# Nanobody edits at the surface of a cupin domain-containing protein

The target is a cupin domain-containing protein: MKIKYSFNEAFPFGWSGIKGWAYNSKGDFSGASAAVFEVDGAHGKVQTSLSDRIYYVIEGRGEFFVGKEVVPVRSTDVVIIPRDTEYDYKGEIKLFLVHTPAYDDEYEIRF

The starting nanobody, numbered sequentially along its chain: QVQLQESGGGLVQPGGSLRLSCAASGTTVSSKSMGWYRQAPGKERELVASILSSGSINYAESVEGRFTISRDNVKNTLYLQMNSLKPEDTAMYYCRDYQSGSWGQGTQVTVSS

Computed backbone of the complex, before any changes:
């Protein structure tokens, strides 16, 4: 089983204000998936019925909007977003994200 | 099962061109996030070019302006057009279906004077 996923192999994606790099897909490892983000703006409201999300704030600051709560964040904070929970965030932030189980776009709801 | 088979590699002089092909089965190239990767001896494998399911394209800085990723929906085939080849482009080149995690067997590209 592949253990190390380097940034050189990471798969890039993004949209307005968001740059992302996905380290592994569900096909690589179904138990969890990892990505990093560089954010200058807002994510856009989403919800998944599949995965819990764990964010670690690598650097910067901003706000997460989780359900009805507004959660200010800064470097070294962790935010846990259970599945079936609408969320968004905004700021100038570098984030590490884990989905458990691994991300599957089929289960993503975008508003 | 997703199966990917690369072809089109070979020996070429600096400044030359090659077109790599990746024939796919068990997946639909036109609707999936696909990538070309390379691994030179003693180096980590690296992403060279990618095309997302949305159609968005990315290139590694070292190949931007020289390489072009494309796909043919009818033939279910991913391509990498490599122009202005340099000795540093020498590597085994792999096609990947990102979502499935499947890799091809690779095709060798050797650029030498």
């Amino acid at each position: 089983m592949k253990i190390k996923y380097s940034f050189n192999e990471a798969f890039p994606f993004g949209w307005s204000g968001i740059k992302g790099w996905a380290y592994n897909s569900k096909g690589d490892f179904s138990g969890a998936s990892a990505a990093v983000f560089e954010v200058d703006g807002a994510h856009g409201k989403v919800q998944t019925s599949l995965s819990d999300r764990i964010y670690y704030v690598i650097e910067g600051r901003g706000e997460f909007f989780v359900g009805k709560e507004v959660v200010p964040v800064r470097s070294t904070d962790v935010v846990i977003i259970p599945r079936d929970t609408e969320y968004d965030y905004k700021g100038e932030i570098k984030l590490f994200l884990v989905h458990t189980p691994a991300y599957d776009d089929e289960y993503e709801i975008r508003f | 099962q997703v199966q990917l088979q690369e072809s089109g590699g070979g020996l070429v002089q600096p400044g030359g061109s090659l077109r790599l092909s990746c024939a796919a089965s068990g997946t639909t190239v036109s609707s999936k996030s696909m990538g070309w990767y390379r691994q030179a001896p003693g180096k980590e494998r690296e992403l060279v070019a990618s095309i997302l399911s949305s159609g968005s394209i990315n290139y590694a800085e070292s190949v931007e302006g020289r390489f072009t990723i494309s796909r043919d929906n009818v033939k279910n085939t991913l391509y990498l057009q490599m122009n202005s080849l340099k000795p540093e482009d020498t590597a085994m080149y792999y096609c990947r279906d990102y979502q499935s995690g499947s890799w091809g067997q690779g095709t060798q590209v050797t650029v030498s004077s």

All structures and outcomes here are computed predictions, not laboratory measurements.

## The CDRs facing target F11 and S25

The first variant combines S50R and S100T, and the predicted binding outcome, relative to the starting design, is a large loss. Originally, binder S50 in CDR2 rests against target F11, while S100 in CDR3 only grazes target S25 and G27. The variant has no reliable bound pose. A long, charged arginine may fit poorly beside the aromatic ring, although the two edits cannot be separated.

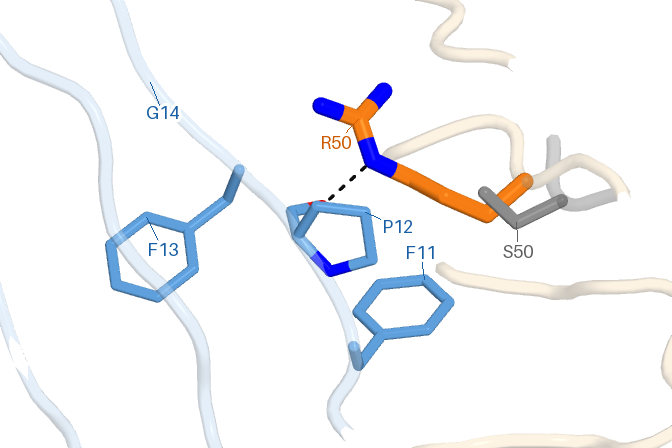
S50R near target F11, P12, F13 and G14, with the old side chain gray, the new one orange and target residues blue. Only one of the repeated predictions is pictured each time, with dashes for its possible hydrogen bonds; the discussion ignores those that don't recur across predictions.

If S33M and G101L were made, binding would probably be severely compromised. In the starting design, still the current lead, S33 in CDR1 contacts target F11, and G101 in CDR3 skims target S25, G27 and D28. No dependable complex emerges with the edits. One possibility is that leucine needs more room than this target loop leaves.

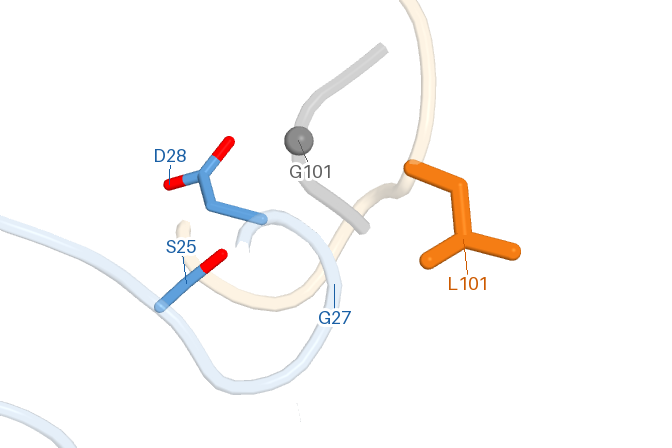
G101L beside target S25, G27 and D28.

Following S50N and Y98R, the complex is predicted to be much less stable, and its geometry becomes uncertain. Binder Y98 normally lies against target F11, A22 and S25 and hydrogen bonds to the backbone of target A22 and N24. Arginine replaces that ring with a flexible, charged chain, while S50N alters another neighbor of target F11. Either could be responsible.

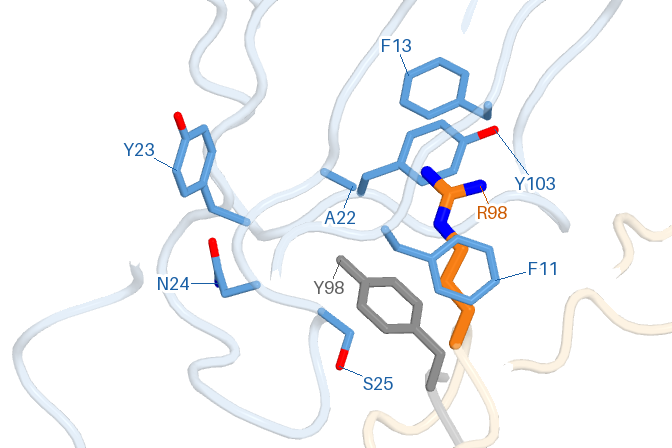
Y98R among target F11, A22, Y23, N24 and S25.

If G35A and Y98F are introduced, binding is expected to improve. Binder A35 packs against target F11, which glycine hardly reached. F98 gives up the hydrogen bonds to target A22 and N24, but keeps the ring's packing, extends it to N24 and retains a backbone hydrogen bond to S25. In the binder framework, Y37 gains a hydrogen bond to the target E9 backbone, and L47 reaches target F11. Closer nonpolar packing plausibly outweighs the lost bonds. Both edits enter the current lead.

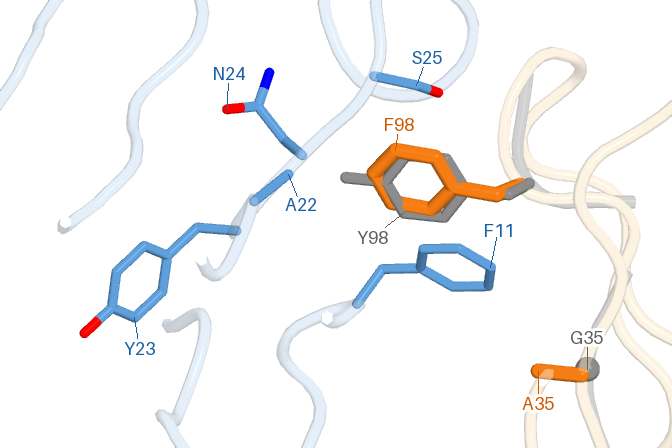
Y98F and G35A with target F11, A22, Y23, N24 and S25.

## CDR3 and the target loop from S25 to D28

For S50F with G101N, the computed outcome against the current lead is a large loss of binding. The small original residues sit against target F11 and near the S25 to D28 loop, respectively. Their replacements cannot be placed with confidence, so crowding at either site is only a guess.

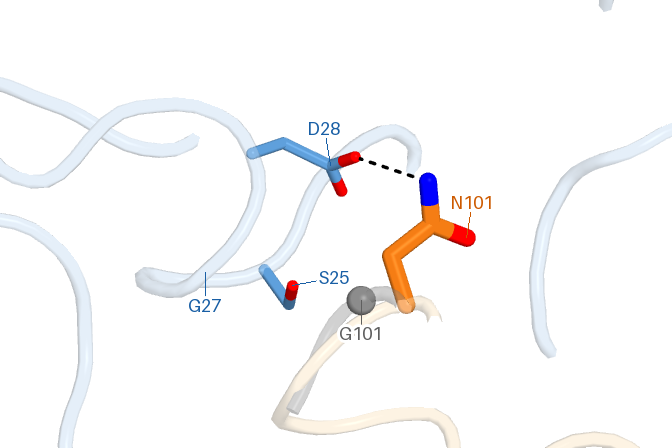
G101N next to target S25, G27 and D28.

Were F98H and S100H made, binding would probably be compromised. Binder H98 keeps target F11 and the backbone hydrogen bond to S25, but no longer packs against A22, N24 or S25. H100 picks up target K26. In the framework, Y37 and R45 lose contacts with target E9, while E46 and L47 gain contacts with target N8 and E9, respectively. The smaller, more polar ring at 98 seems to cover its patch less well.

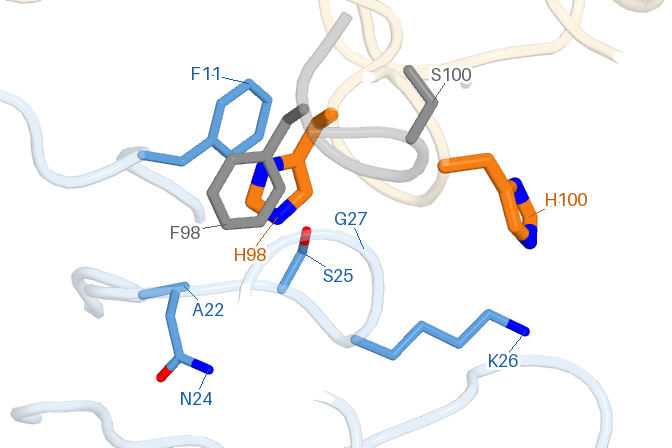
F98H and S100H with target F11, A22 and N24 through G27.

With S100Y and G101E, the modelled complex is far less stable and has no trustworthy pose. Both original residues make only glancing contact with the target loop. Tyrosine adds considerable bulk, and glutamate could bring a negative charge close to target D28. A light contact does not necessarily mean there is space to fill.

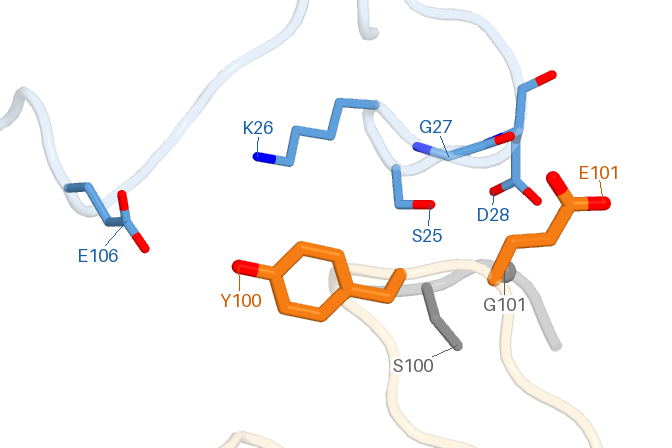
G101E and S100Y near target S25 through D28 and E106.

If S33G and R96F are introduced, binding is predicted to weaken sharply. Binder R96 forms a salt bridge with target D28, which F96 trades for packing against target F11 and S25. G33 scarcely reaches F11. Binder L47 also loses that ring, and F98 loses its contact with target N24 and its hydrogen bond to S25. The added aromatic surface apparently cannot repay these losses.

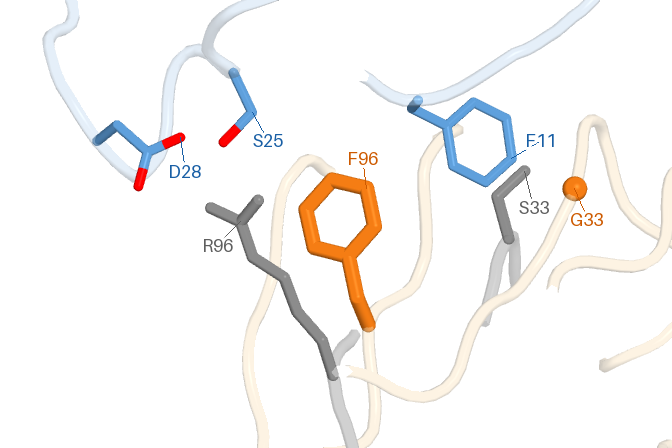
R96F and S33G with target F11, S25 and D28.

The predicted binding outcome for A35S and R96K, compared with the current lead, is a loss. Binder S35 still contacts target F11, and K96 still pairs with target D28. Only the packing of binder R45 against target E9 disappears, so the contacts explain little. Serine may suit the ring less than alanine does, or lysine may imperfectly replace arginine's broad charged group.

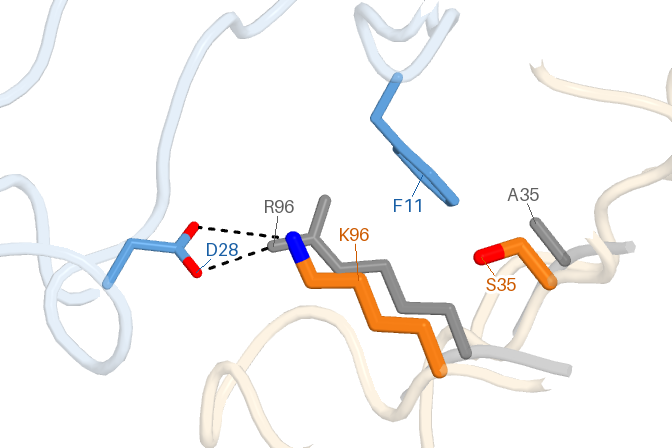
R96K and A35S with target F11 and D28.

## Around target F11, P12 and F13

If S33R and N58W were made, binding would probably be about the same. Binder R33 contacts target F11 as serine did, and W58 lies against target P12 as asparagine did. Both positions appear to have room for larger side chains, but the extra bulk finds no new partner. Neither edit is kept.

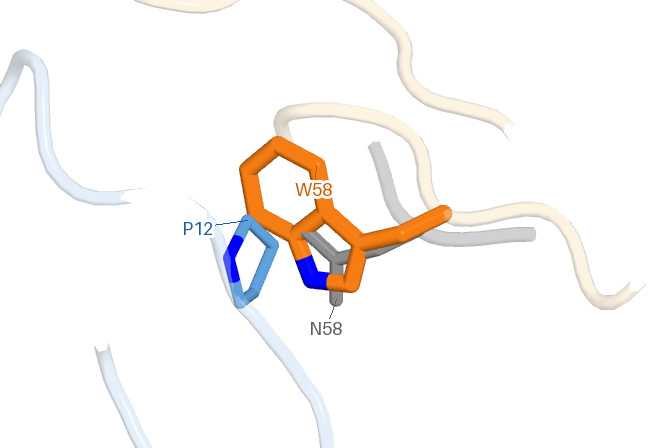
N58W beside target P12.

Following L52F and R96P, the complex is expected to be much less stable. In the current lead, L52 touches target F11 and F13, and R96 pairs with target D28. The variant yields no credible pose. Proline cannot form the salt bridge and may distort the base of CDR3, while phenylalanine at 52 could crowd the target's rings.

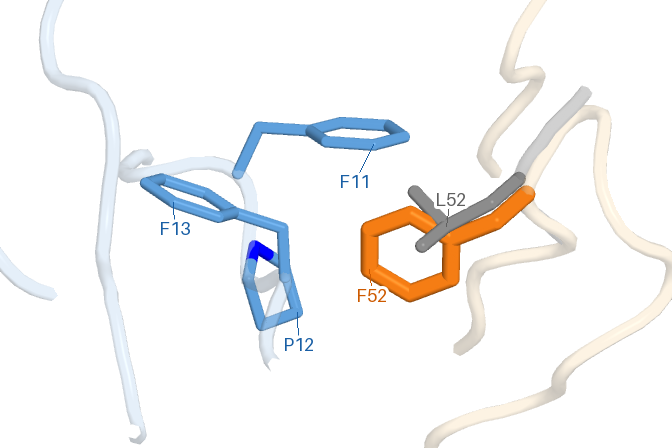
L52F laid onto the earlier design's pose, near target F11, P12 and F13.

Introducing L52R and F98G is predicted to weaken binding greatly, leaving the bound arrangement unresolved. Glycine removes the binder ring that spans target F11, A22, N24 and S25, and arginine puts a charge where leucine met target F11 and F13. Both edits plausibly erode the same nonpolar cluster.

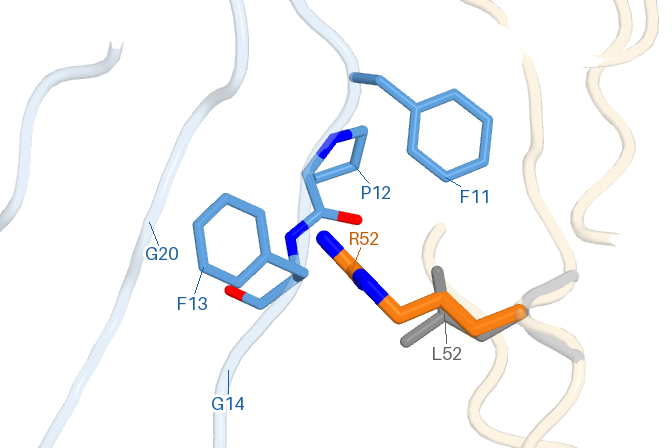
L52R laid onto the earlier design's pose, near target F11 through G14 and G20.

For L52V and G101Q, the computed binding outcome is a large loss. Binder V52 keeps leucine's contacts with target F11 and F13. Q101 now presses against target G27 and D28 and hydrogen bonds to their backbone, but binder Q99 loses its bond to target S25, and R45 its packing against target E9. Filling the space beside position 101 may push the interface out of alignment despite the new bonds.

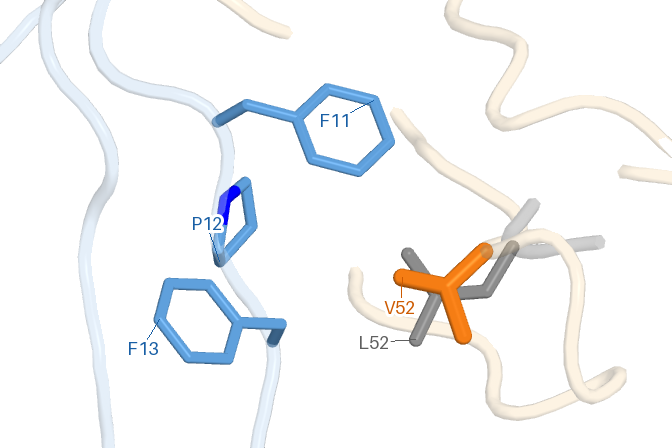
L52V with target F11, P12 and F13.

## CDR1 and its CDR3 neighbors

If S33N and M34F were made, binding would probably be improved. Binder N33 rests against target F11 just as serine did, and F34, like methionine, makes only marginal contact with it. These contacts do not explain the gain, though a subtle change in how CDR1 is supported is conceivable. Both edits join the current lead.

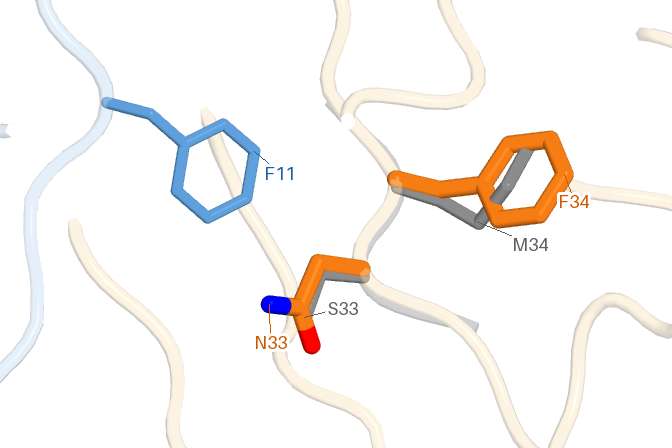
S33N and M34F near target F11.

After N33V and F98Q, the predicted complex is far less stable, with no well-defined pose. Both original residues touch target F11, and binder F98 also covers target A22, N24 and S25. Glutamine lacks a broad nonpolar face. That reading fits the earlier losses with arginine, histidine and glycine at 98, although each came with a second edit.

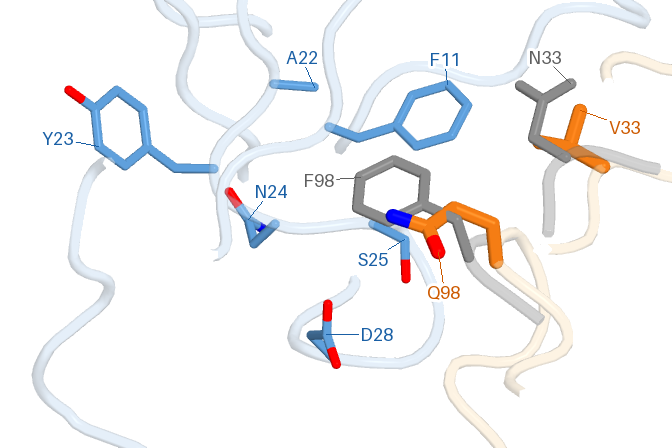
F98Q and N33V with target F11, A22 through S25 and D28.

If N33M and Q99N are introduced, binding is expected to stay about the same, so the current lead stands. Binder M33 maintains contact with target F11. N99 keeps the backbone hydrogen bond to target S25 but drops the one to G27, while F98 gains target Y23. Methionine being tolerated here suggests that G101L was the greater problem in its earlier pairing with S33M.

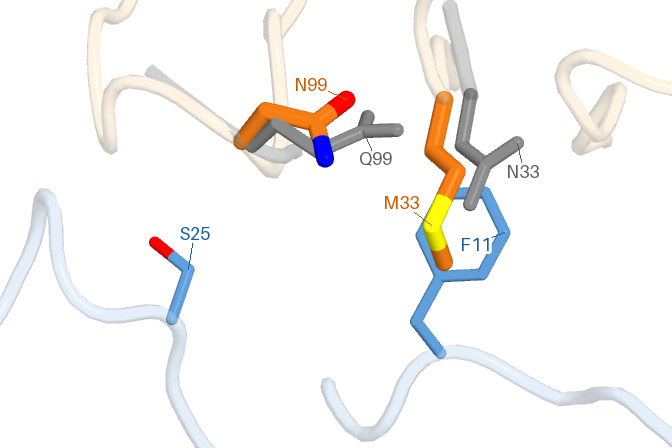
Q99N and N33M with target F11 and S25.

Against the current lead, N33E with R96P gives a large predicted loss of binding. Binder E33 touches target F11 and F13, but P96 loses the salt bridge to target D28 and finds no lasting partner. Binder L47, S50 and L52 all lose target F11 as Y37 gains it, and binder E44 approaches the similarly charged target E9. The interface seems to shift, perhaps because its charged anchor is gone.

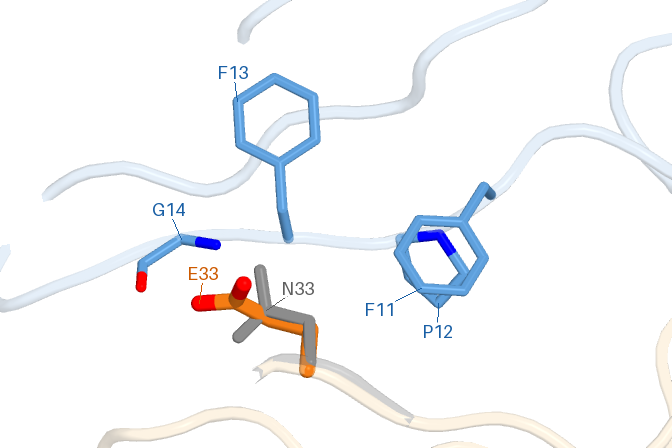
N33E near target F11 through G14, with the old binder laid onto the new pose.

Were A35Y and R96E made, binding would probably be badly compromised. No convincing pose is available, but the old contacts suggest two causes. Tyrosine may overfill the space where binder A35 meets target F11, and glutamate at 96 would turn attraction to target D28 into repulsion.

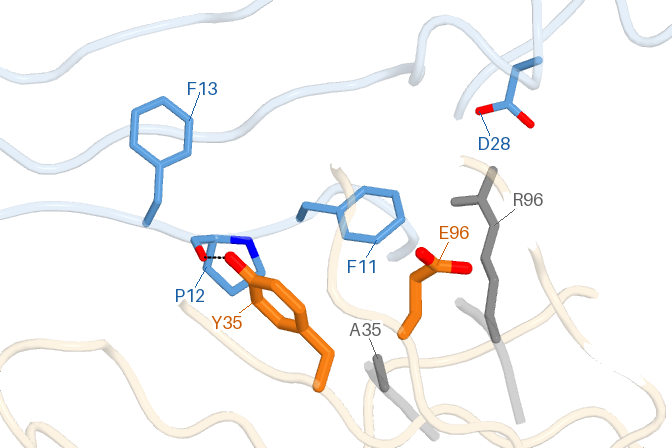
A35Y and R96E with target F11, P12, F13 and D28.

## The CDR2 and CDR3 edges

Following L52T and Q99D, the complex is predicted to be more stable. Binder T52 keeps target F11 and releases F13. D99 retains the backbone hydrogen bond to target S25 but not the one to G27, and F98 gains target Y23. The same CDR3 contact changes accompanied Q99N without a benefit, so they do not by themselves explain this result. Both edits are carried forward.

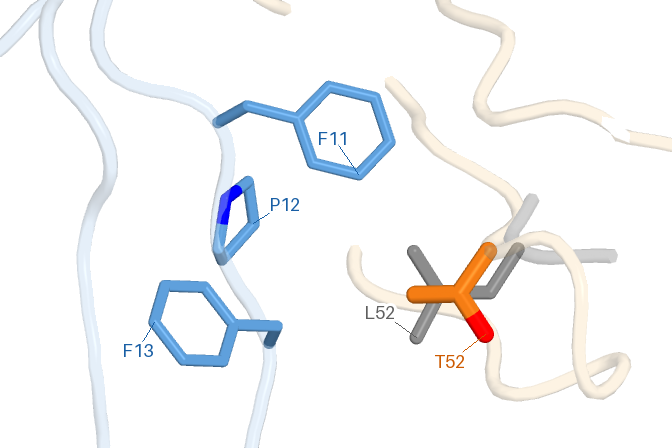
L52T beside target F11, P12 and F13.

## What this target wants from a binder

The best design carries S33N, M34F, G35A, L52T, Y98F and Q99D. It has a confidently modelled interface and is predicted to bind far better than the starting nanobody.

Its sequence is: QVQLQESGGGLVQPGGSLRLSCAASGTTVSSKNFAWYRQAPGKERELVASITSSGSINYAESVEGRFTISRDNVKNTLYLQMNSLKPEDTAMYYCRDFDSGSWGQGTQVTVSS

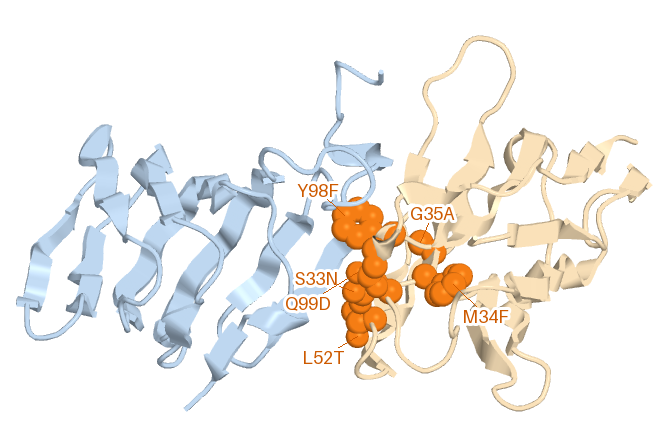
The final complex, with the target pale blue, the binder pale orange and side chains that differ from the start as orange spheres.

The predictions favor a close fit around target F11, supplied by binder N33, A35, L47, S50, T52 and F98. Because the edits come in pairs, preferences at single positions remain inferences. Position 98 appears best served by phenylalanine, which links target F11 to the A22 to S25 stretch. Positions 35 and 50 seem to need small residues, alanine and serine respectively. Threonine at 52 fares well alongside D99, as does asparagine at 33 alongside F34. Positions 33 and 58 can accept some larger side chains without evident benefit.

Beside this cluster, the predictions favor arginine at 96 for its salt bridge to target D28, backbone hydrogen bonds from 98 and 99 to target S25, and glycine at 101. The unedited framework also contributes: binder E44 pairs with target K4, Y37 and R45 lie against target E9, and L47 hydrogen bonds to the target N8 backbone.

The predictions argue against replacing binder R96, putting a polar non-aromatic residue, histidine or glycine at 98, placing a bulky residue at 35, or enlarging 50, 100 or 101. Added contacts look useful only when the packing around target F11 and the alignment of CDR3 are preserved.